Student: The target is a ubiquitin-like domain-containing protein from Bacillota, with this sequence: MEKSTIIIRFIITKRGFEVDVDVPLDITANELVLALSSAYQLGIDQADIKKCYLQAENPIALLKGNRTLREFGLRNGSAVYYTNEC

The starting binder is a nanobody: EVQLVESGGRLVRTGGSLRLSCAASGSTSSISFYGWFRQAPGKEREVVALIFVRSRSTWHADFVKGRFTISRDNAKNTVYLQMNSLKPEDTAVYYCAALSINGSAYYWGQGTQVTVSS

Co-folded model of the target and the binder:
Amino acid sequence: MEKSTIIIRFIITKRGFEVDVDVPLDITANELVLALSSAYQLGIDQADIKKCYLQAENPIALLKGNRTLREFGLRNGSAVYYTNEC
Amino acid sequence: EVQLVESGGRLVRTGGSLRLSCAASGSTSSISFYGWFRQAPGKEREVVALIFVRSRSTWHADFVKGRFTISRDNAKNTVYLQMNSLKPEDTAVYYCAALSINGSAYYWGQGTQVTVSS
């Protein structure tokens, strides 16, 4: 049986913000970027949201594109950094 | 172009239940996910729950986990929010939202008022 969600550490260094977030593994990196931007009010009404991207640790990866989080190899405890100013 | 129309908001007692509906119409094939957001007077709009169209995965904010459930009827293009164990602090205008695949457009409904009384 494969798990469907993981808990990641979502980090916005510029705001000094860190929260654990339960995220679905079968969404794409692009979907995660958009969802987190929406959930944490990172420009949900603004045209600049598509310039936002995420960097991961455990494993180290740039989270962009149509691969799923499962395909990127994210796991419980993976850090996900919001690295762009929106 | 996508149009979202919410319905179902009303006055309910603490501990009560309510189901919100969001009918989506128009060019919905480009929508990556739908969500419910809420805004109480004097507060910022906050996400309540999201549902991803392709994977059908859902996500719920911690303050509603175990109480609210987002779902979607694909055939009707309708998104629901089942709200149980309502508290006075859930009082807000609830908005349905849709986000396009490339993040270039958000679509918002008009909002539906939910009021939870003691």
């Amino acid at each position: 049986m494969e798990k469907s969600t993981i808990i990641i550490r979502f980090i916005i260094t510029k705001r000094g913000f860190e929260v654990d977030v339960d995220v679905p593994l079968d969404i794409t990196a692009n979907e995660l970027v958009l969802a987190l931007s929406s959930a944490y009010q990172l420009g949900i009404d603004q045209a600049d949201i598509k310039k936002c991207y995420l960097q991961a640790e455990n494993p180290i990866a740039l989270l962009k594109g149509n691969r799923t989080l499962r395909e990127f190899g994210l796991r419980n405890g993976s850090a996900v950094y919001y690295t762009n100013e929106c | 172009e996508v149009q979202l129309v919410e319905s179902g908001g009303r006055l309910v007692r603490t501990g009560g239940s309510l189901r919100l509906s969001c009918a989506a119409s128009g060019s919905t094939s480009s929508i990556s996910f739908y969500g419910w957001f809420r805004q109480a007077p004097g507060k910022e709009r906050e996400v309540v729950a999201l549902i991803f169209v392709r994977s059908r995965s859902t996500w719920h904010a911690d303050f509603v986990k175990g109480r609210f459930t987002i779902s979607r009827d694909n055939a009707k293009n309708t998104v629901y929010l089942q709200m149980n164990s309502l508290k006075p602090e859930d009082t807000a205008v609830y908005y349905c939202a849709a986000l396009s695949i490339n993040g270039s457009a958000y679509y918002w409904g008009q909002g539906t008022q939910v009021t939870v009384s003691s």

How does it sit on the target?

Tutor: Every structure and binding outcome here comes from computation, with nothing measured. Numbering runs sequentially along each chain, without an antibody scheme.

The binder gathers around a target helix. In CDR1, S32 hydrogen-bonds to target E31 and F33 rests on target L34 and A35. In CDR2, L50 meets target A35, while F52 covers target I27, E31 and A35. In CDR3, L99 touches target L34, and Y106 hydrogen-bonds to target S38 and leans on target I44 and I49.

To one side, binder S55 and S57 meet target D26 and P24, respectively. Target D22 makes a backbone hydrogen bond with binder W59 and a salt bridge with binder K65. Framework residues F37, R45, V47 and W108 reach target S38, Q41, A39 and I44, in that order.

Student: Call the best design so far the incumbent. What do the binder substitutions F52W and L99V do to it?

Tutor: Predicted binding is essentially unchanged, so the start remains the incumbent. The larger W52 keeps the phenylalanine's contacts and adds target P24, while the shorter V99 still reaches target L34. Binder Y106 trades target I44 for Q46. Both substitutions preserve the side chain's character, which may be why they are tolerated.

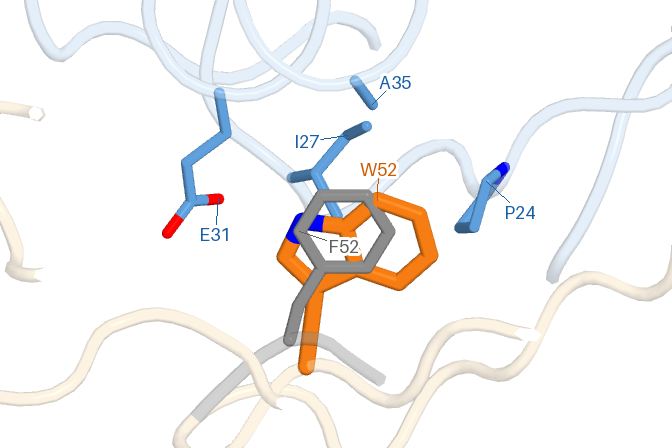
F52W, with the old side chain gray, the new one orange, and target P24, I27, E31 and A35 blue. Here and below, any dashes link polar atoms that lie close in one sampled model; the text follows the consensus of the predictions, so the two can differ.

Student: What about N102E, in CDR3?

Tutor: It is computed to be favorable, and this mutant becomes the incumbent. N102 only grazes target K50, whereas E102 makes a backbone hydrogen bond to it. Binder I101 also settles against target N30, E31 and L34, although binder S32 loses its hydrogen bond to target E31. A negative charge near the lysine may help position the loop.

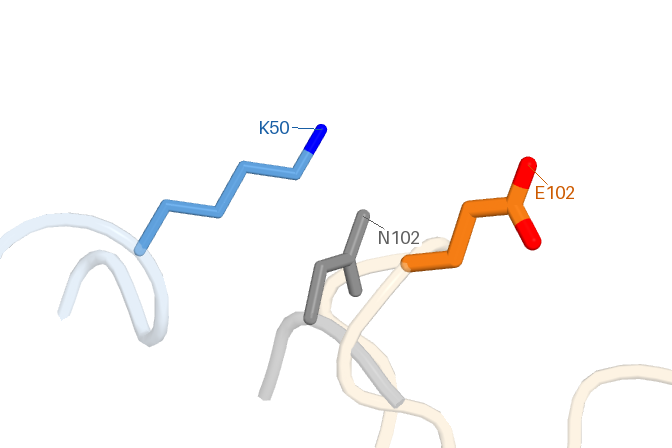
N102E beside target K50.

Student: And S55R in CDR2 with A105F in CDR3?

Tutor: The predicted loss is large. In the incumbent, S55 lies against target D26 and A105 just brushes target I49. The mutant cannot be placed reliably, so its contacts are unknown. Arginine near an aspartate sounds attractive, but both substitutions add considerable bulk, and either might crowd the interface.

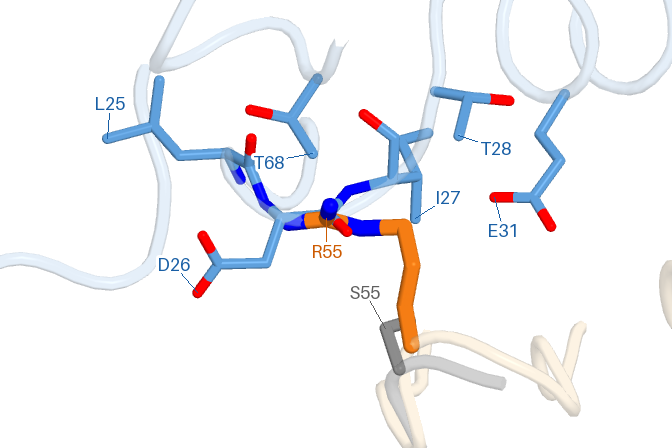
S55R overlaid on the incumbent's pose, near target D26, I27, T28 and E31.

Student: How does S32F with I101N fare?

Tutor: Predicted binding is sharply reduced. Binder S32 has little contact with target E31, while I101 sits on target N30, E31 and L34; the mutant has no dependable pose. Asparagine may sacrifice hydrophobic contact with the leucine, or phenylalanine may be too big for position 32. The pair cannot separate these explanations.

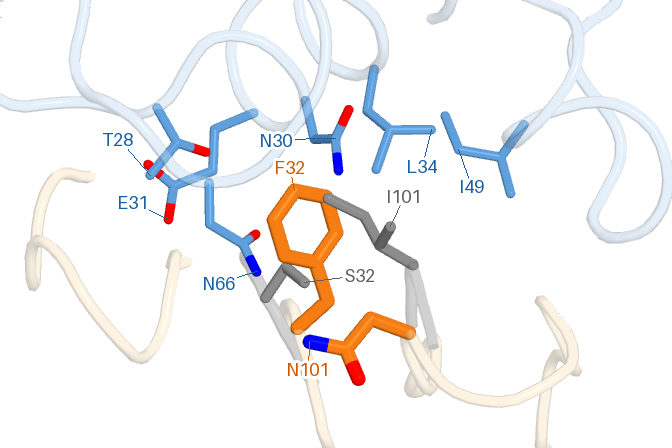
I101N and S32F with target N30, E31 and L34.

Student: Suppose the only substitution is I101V.

Tutor: That gives a predicted gain, and V101 joins E102 in the incumbent. Valine touches the same target residues as isoleucine, N30, E31 and L34. It remains branched and hydrophobic with one carbon fewer, but the contacts do not explain its advantage.

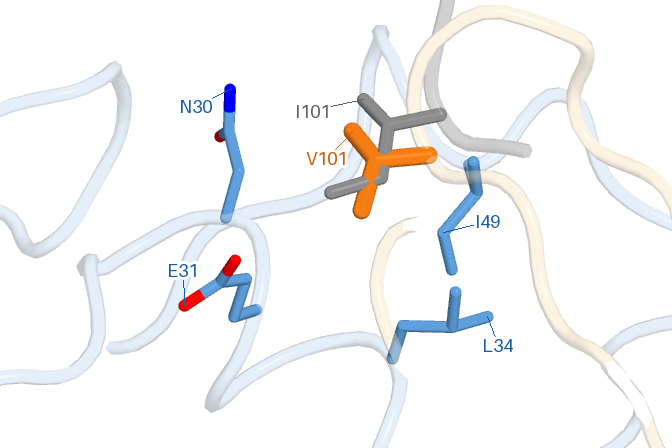
I101V among target N30, E31, L34 and I49.

Student: What happens with L99W and Y106Q, both in CDR3?

Tutor: The predicted effect is about neutral, and the incumbent stays. W99 retains contact with target L34 and adds a hydrogen bond to target S38. Y106, which in this incumbent lies against target L34, S38 and I44, becomes a glutamine that merely skims target D45. Binder V101 also loses target E31. The gains and losses may cancel.

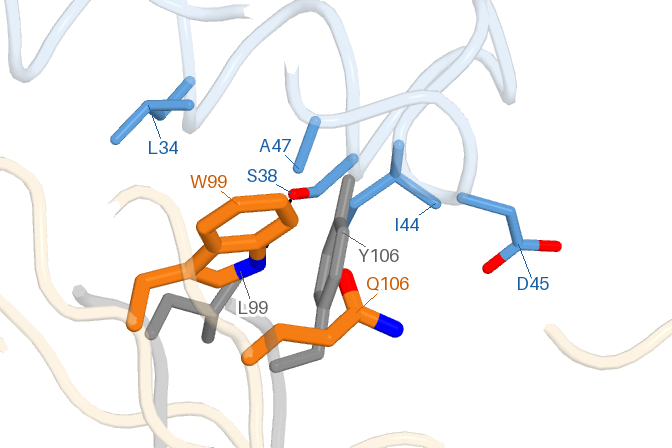
Y106Q and L99W with target L34, S38, I44 and D45.

Student: What of S32N together with E102R?

Tutor: The pair is computed to be strongly unfavorable. In the incumbent, S32 and E102 make only glancing contact with target E31 and K50, respectively, and the mutant yields no trustworthy arrangement. Arginine could repel the target lysine, though the asparagine may also contribute.

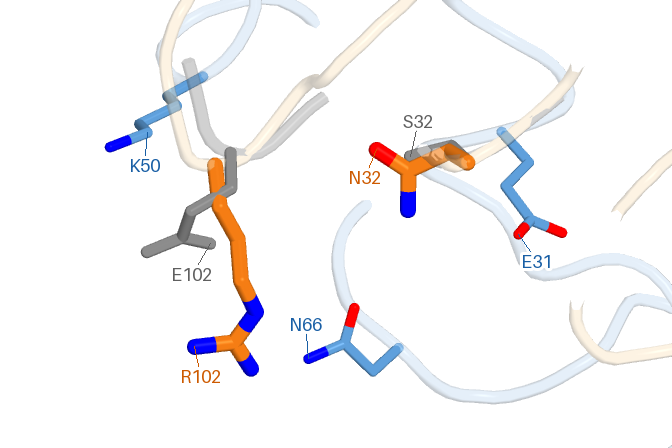
E102R and S32N superimposed on the incumbent's pose, with target E31, K50 and N66.

Student: And T58I, in CDR2?

Tutor: Predicted binding is about the same, so T58 is kept. Both side chains scarcely reach target P24. Extra hydrophobicity probably offers little where there is so little target surface to cover.

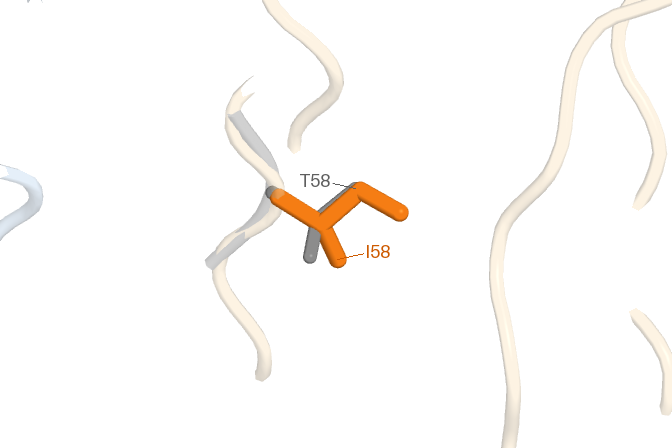
T58I, with no target residue close enough to be drawn.

Student: What does L50K do in the same CDR?

Tutor: Its predicted effect is strongly negative. L50 rests against target A35, and with lysine there is no reliable pose. An alanine's methyl group cannot compensate for burying a charge, so a nonpolar partner probably suits this spot better.

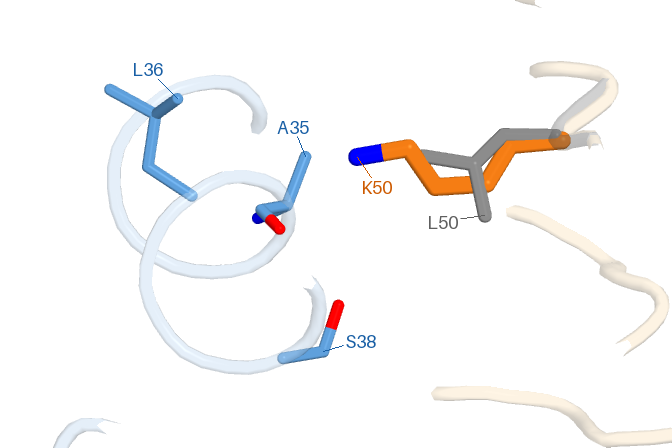
L50K laid onto the incumbent's pose, beside target A35, L36 and S38.

Student: How about F52Q with E102Y?

Tutor: Predicted binding falls steeply. The incumbent's F52 spans target I27, E31 and A35, while E102 lightly touches target K50. The mutant's placement is uncertain. Losing the aromatic face at 52 is a plausible cause, but the charge at 102 disappears at the same time.

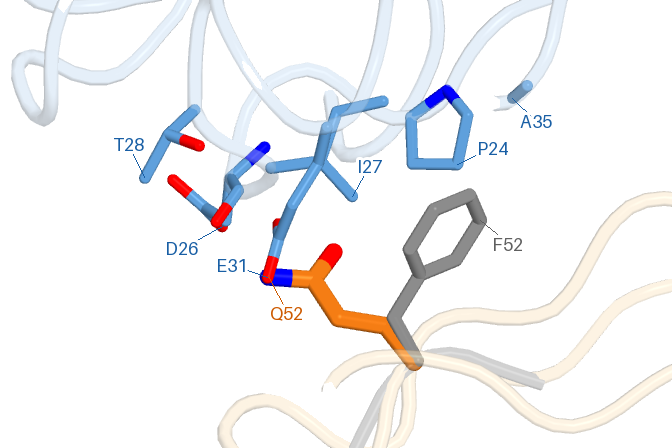
F52Q overlaid on the incumbent's pose, with target I27, E31 and A35 among its neighbors.

Student: What does S55H do by itself?

Tutor: It brings a large predicted loss. Serine fits against target D26, whereas the histidine mutant has no convincing docked position. Together with the mutant containing S55R, this suggests limited room at 55, although only histidine is tested alone.

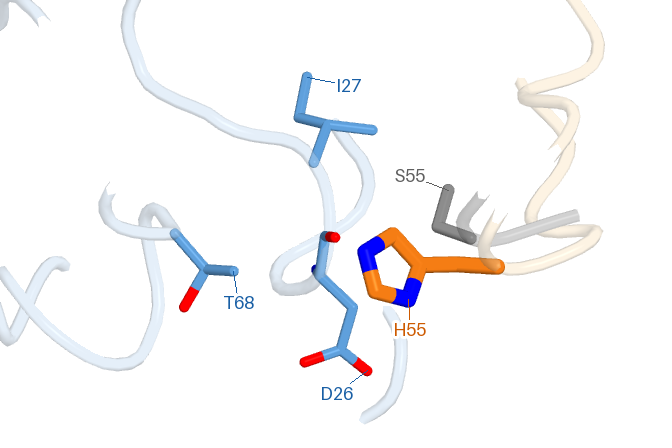
S55H near target D26, I27 and T68.

Student: And S32T combined with F52M?

Tutor: That is computed to be highly unfavorable. S32 only brushes target E31, while F52 covers target I27, E31 and A35, and no new contacts can be assigned with confidence. Methionine is hydrophobic but flexible, and may substitute poorly for a flat ring. The threonine's share is unresolved.

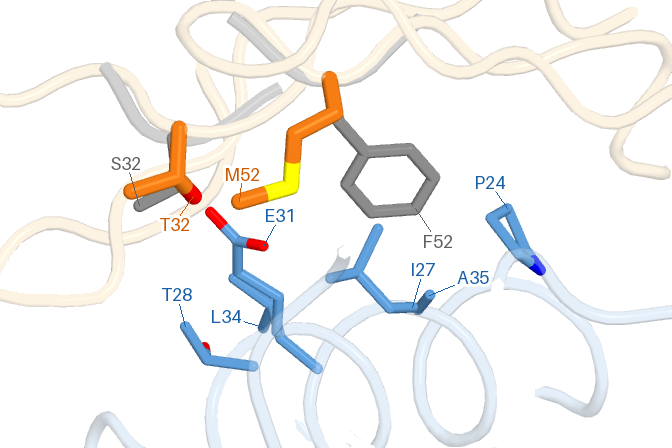
F52M and S32T placed on the incumbent's pose, near target I27, E31, L34 and A35.

Student: What is the result for L50I with E102D?

Tutor: Predicted binding is greatly reduced. L50 contacts target A35 and E102 grazes target K50, but the mutant cannot be positioned with any certainty. Both substitutions conserve chemical class, so geometry may matter: isoleucine branches closer to the backbone, and aspartate is shorter than glutamate. Either could be responsible.

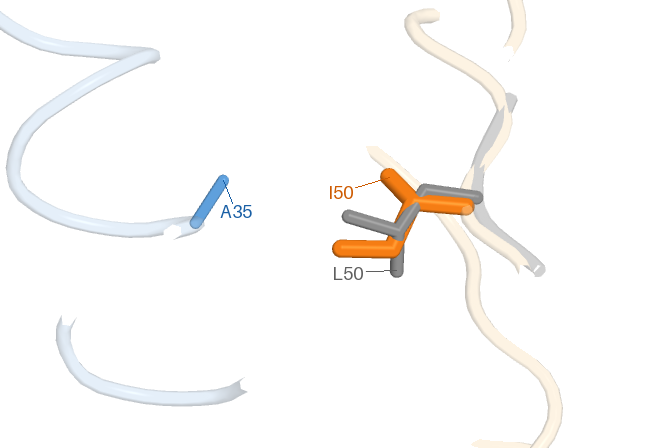
L50I beside target A35.

Student: What about S100T, in CDR3?

Tutor: The predicted effect is negative, though less severe. Serine and threonine both make only marginal contact with target L34, but the neighboring binder V101 loses its packing against that leucine. The added methyl group may shift the loop.

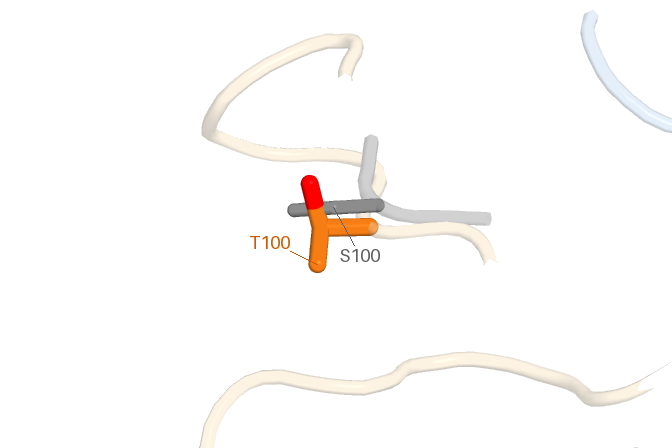
S100T, with no target residue near enough to appear.

Student: How does F52I do alone?

Tutor: It produces a large predicted loss. Phenylalanine lies across target I27, E31 and A35, while isoleucine leaves no credible pose. Hydrophobicity alone therefore seems insufficient. A preference for an aromatic ring fits all the variants at 52, since the tryptophan mutant holds level and those with glutamine, methionine or isoleucine fall far behind.

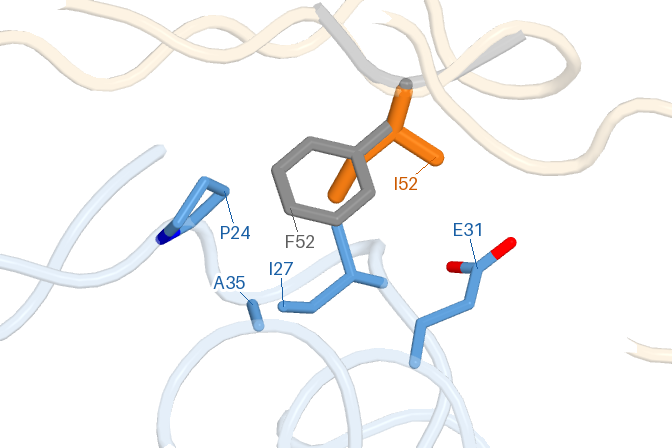
F52I superimposed on the incumbent's pose, with target P24, I27, E31 and A35.

Student: And S104Y with Y106E, in CDR3?

Tutor: Predicted binding is improved, and both substitutions enter the incumbent. S104 hydrogen-bonds to target D48 and touches target I49. Y104 instead makes a backbone hydrogen bond to target Q46 and lies against target Q46, I49 and K50. Meanwhile, E106 gives up the tyrosine's contacts with target L34, S38 and I44 and finds no stable partner. The broader packing at 104 plausibly outweighs that loss, but neither substitution is tested alone.

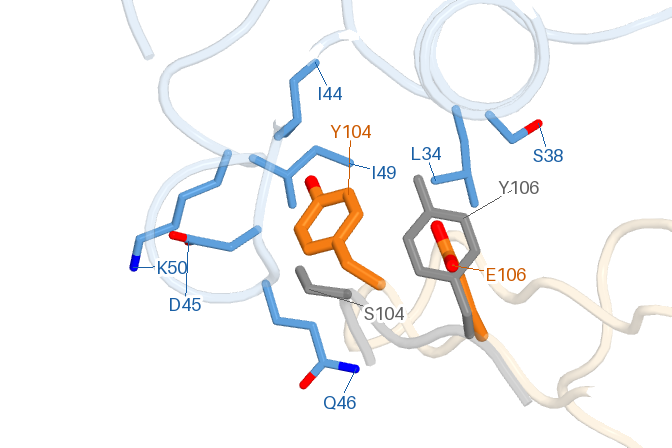
S104Y and Y106E with target L34, S38, I44, Q46, I49 and K50.

Student: What does V101H do?

Tutor: Predicted binding is roughly unchanged, so V101 stays. Valine contacts target N30, E31 and L34; histidine keeps N30 and exchanges the other two for target K50. This position seems able to use more than one set of partners.

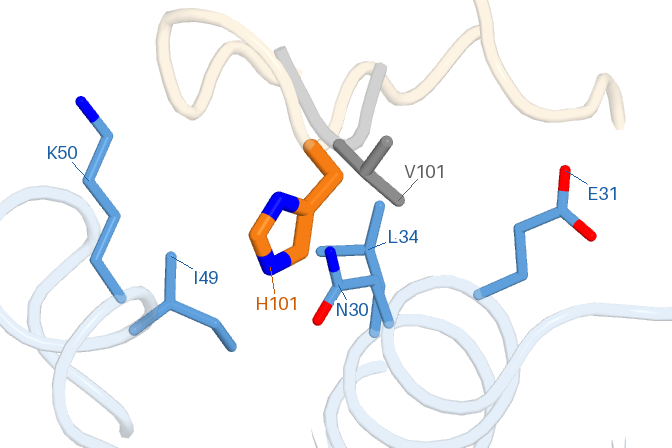
V101H among target N30, E31, L34, I49 and K50.

Student: Which design ranks highest overall?

Tutor: The one carrying I101V, N102E, S104Y and Y106E, all in CDR3. Its predicted binding is far better than the start's, and its modelled interface is moderately confident. Its sequence is: EVQLVESGGRLVRTGGSLRLSCAASGSTSSISFYGWFRQAPGKEREVVALIFVRSRSTWHADFVKGRFTISRDNAKNTVYLQMNSLKPEDTAVYYCAALSVEGYAEYWGQGTQVTVSS

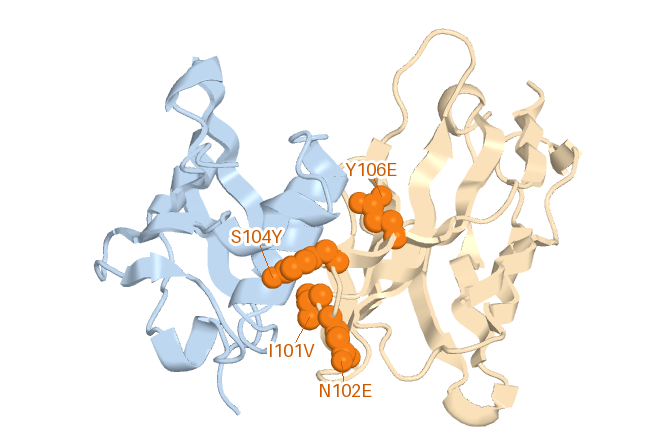
The whole final complex, with the target pale blue, the binder pale orange, and side chains that differ from the start as orange spheres.

Student: So what does this target want from a binder?

Tutor: The predictions favor nonpolar cover over the target helix around L34 and A35, supplied by binder F33, L99 and V101, with an aromatic ring at binder 52 against target I27 and E31. Valine ranks above isoleucine at 101, and histidine does about as well as valine. Toward target Q46, I49 and K50, they favor glutamate at binder 102 and tyrosine at 104, the latter assessed only alongside E106. Binder W59 and K65 keep their hold on target D22, and framework F37, R45 and V47 keep their contacts, though no mutant probes these.

The predictions also favor keeping leucine at binder 50 and small serines at 55 and 100. They argue against lysine at 50, a nonaromatic residue at 52, bulk at 55 and threonine at 100. Serine is the cautious choice at binder 32, because every mutant replacing it shows a large predicted loss, although each also carries a second substitution.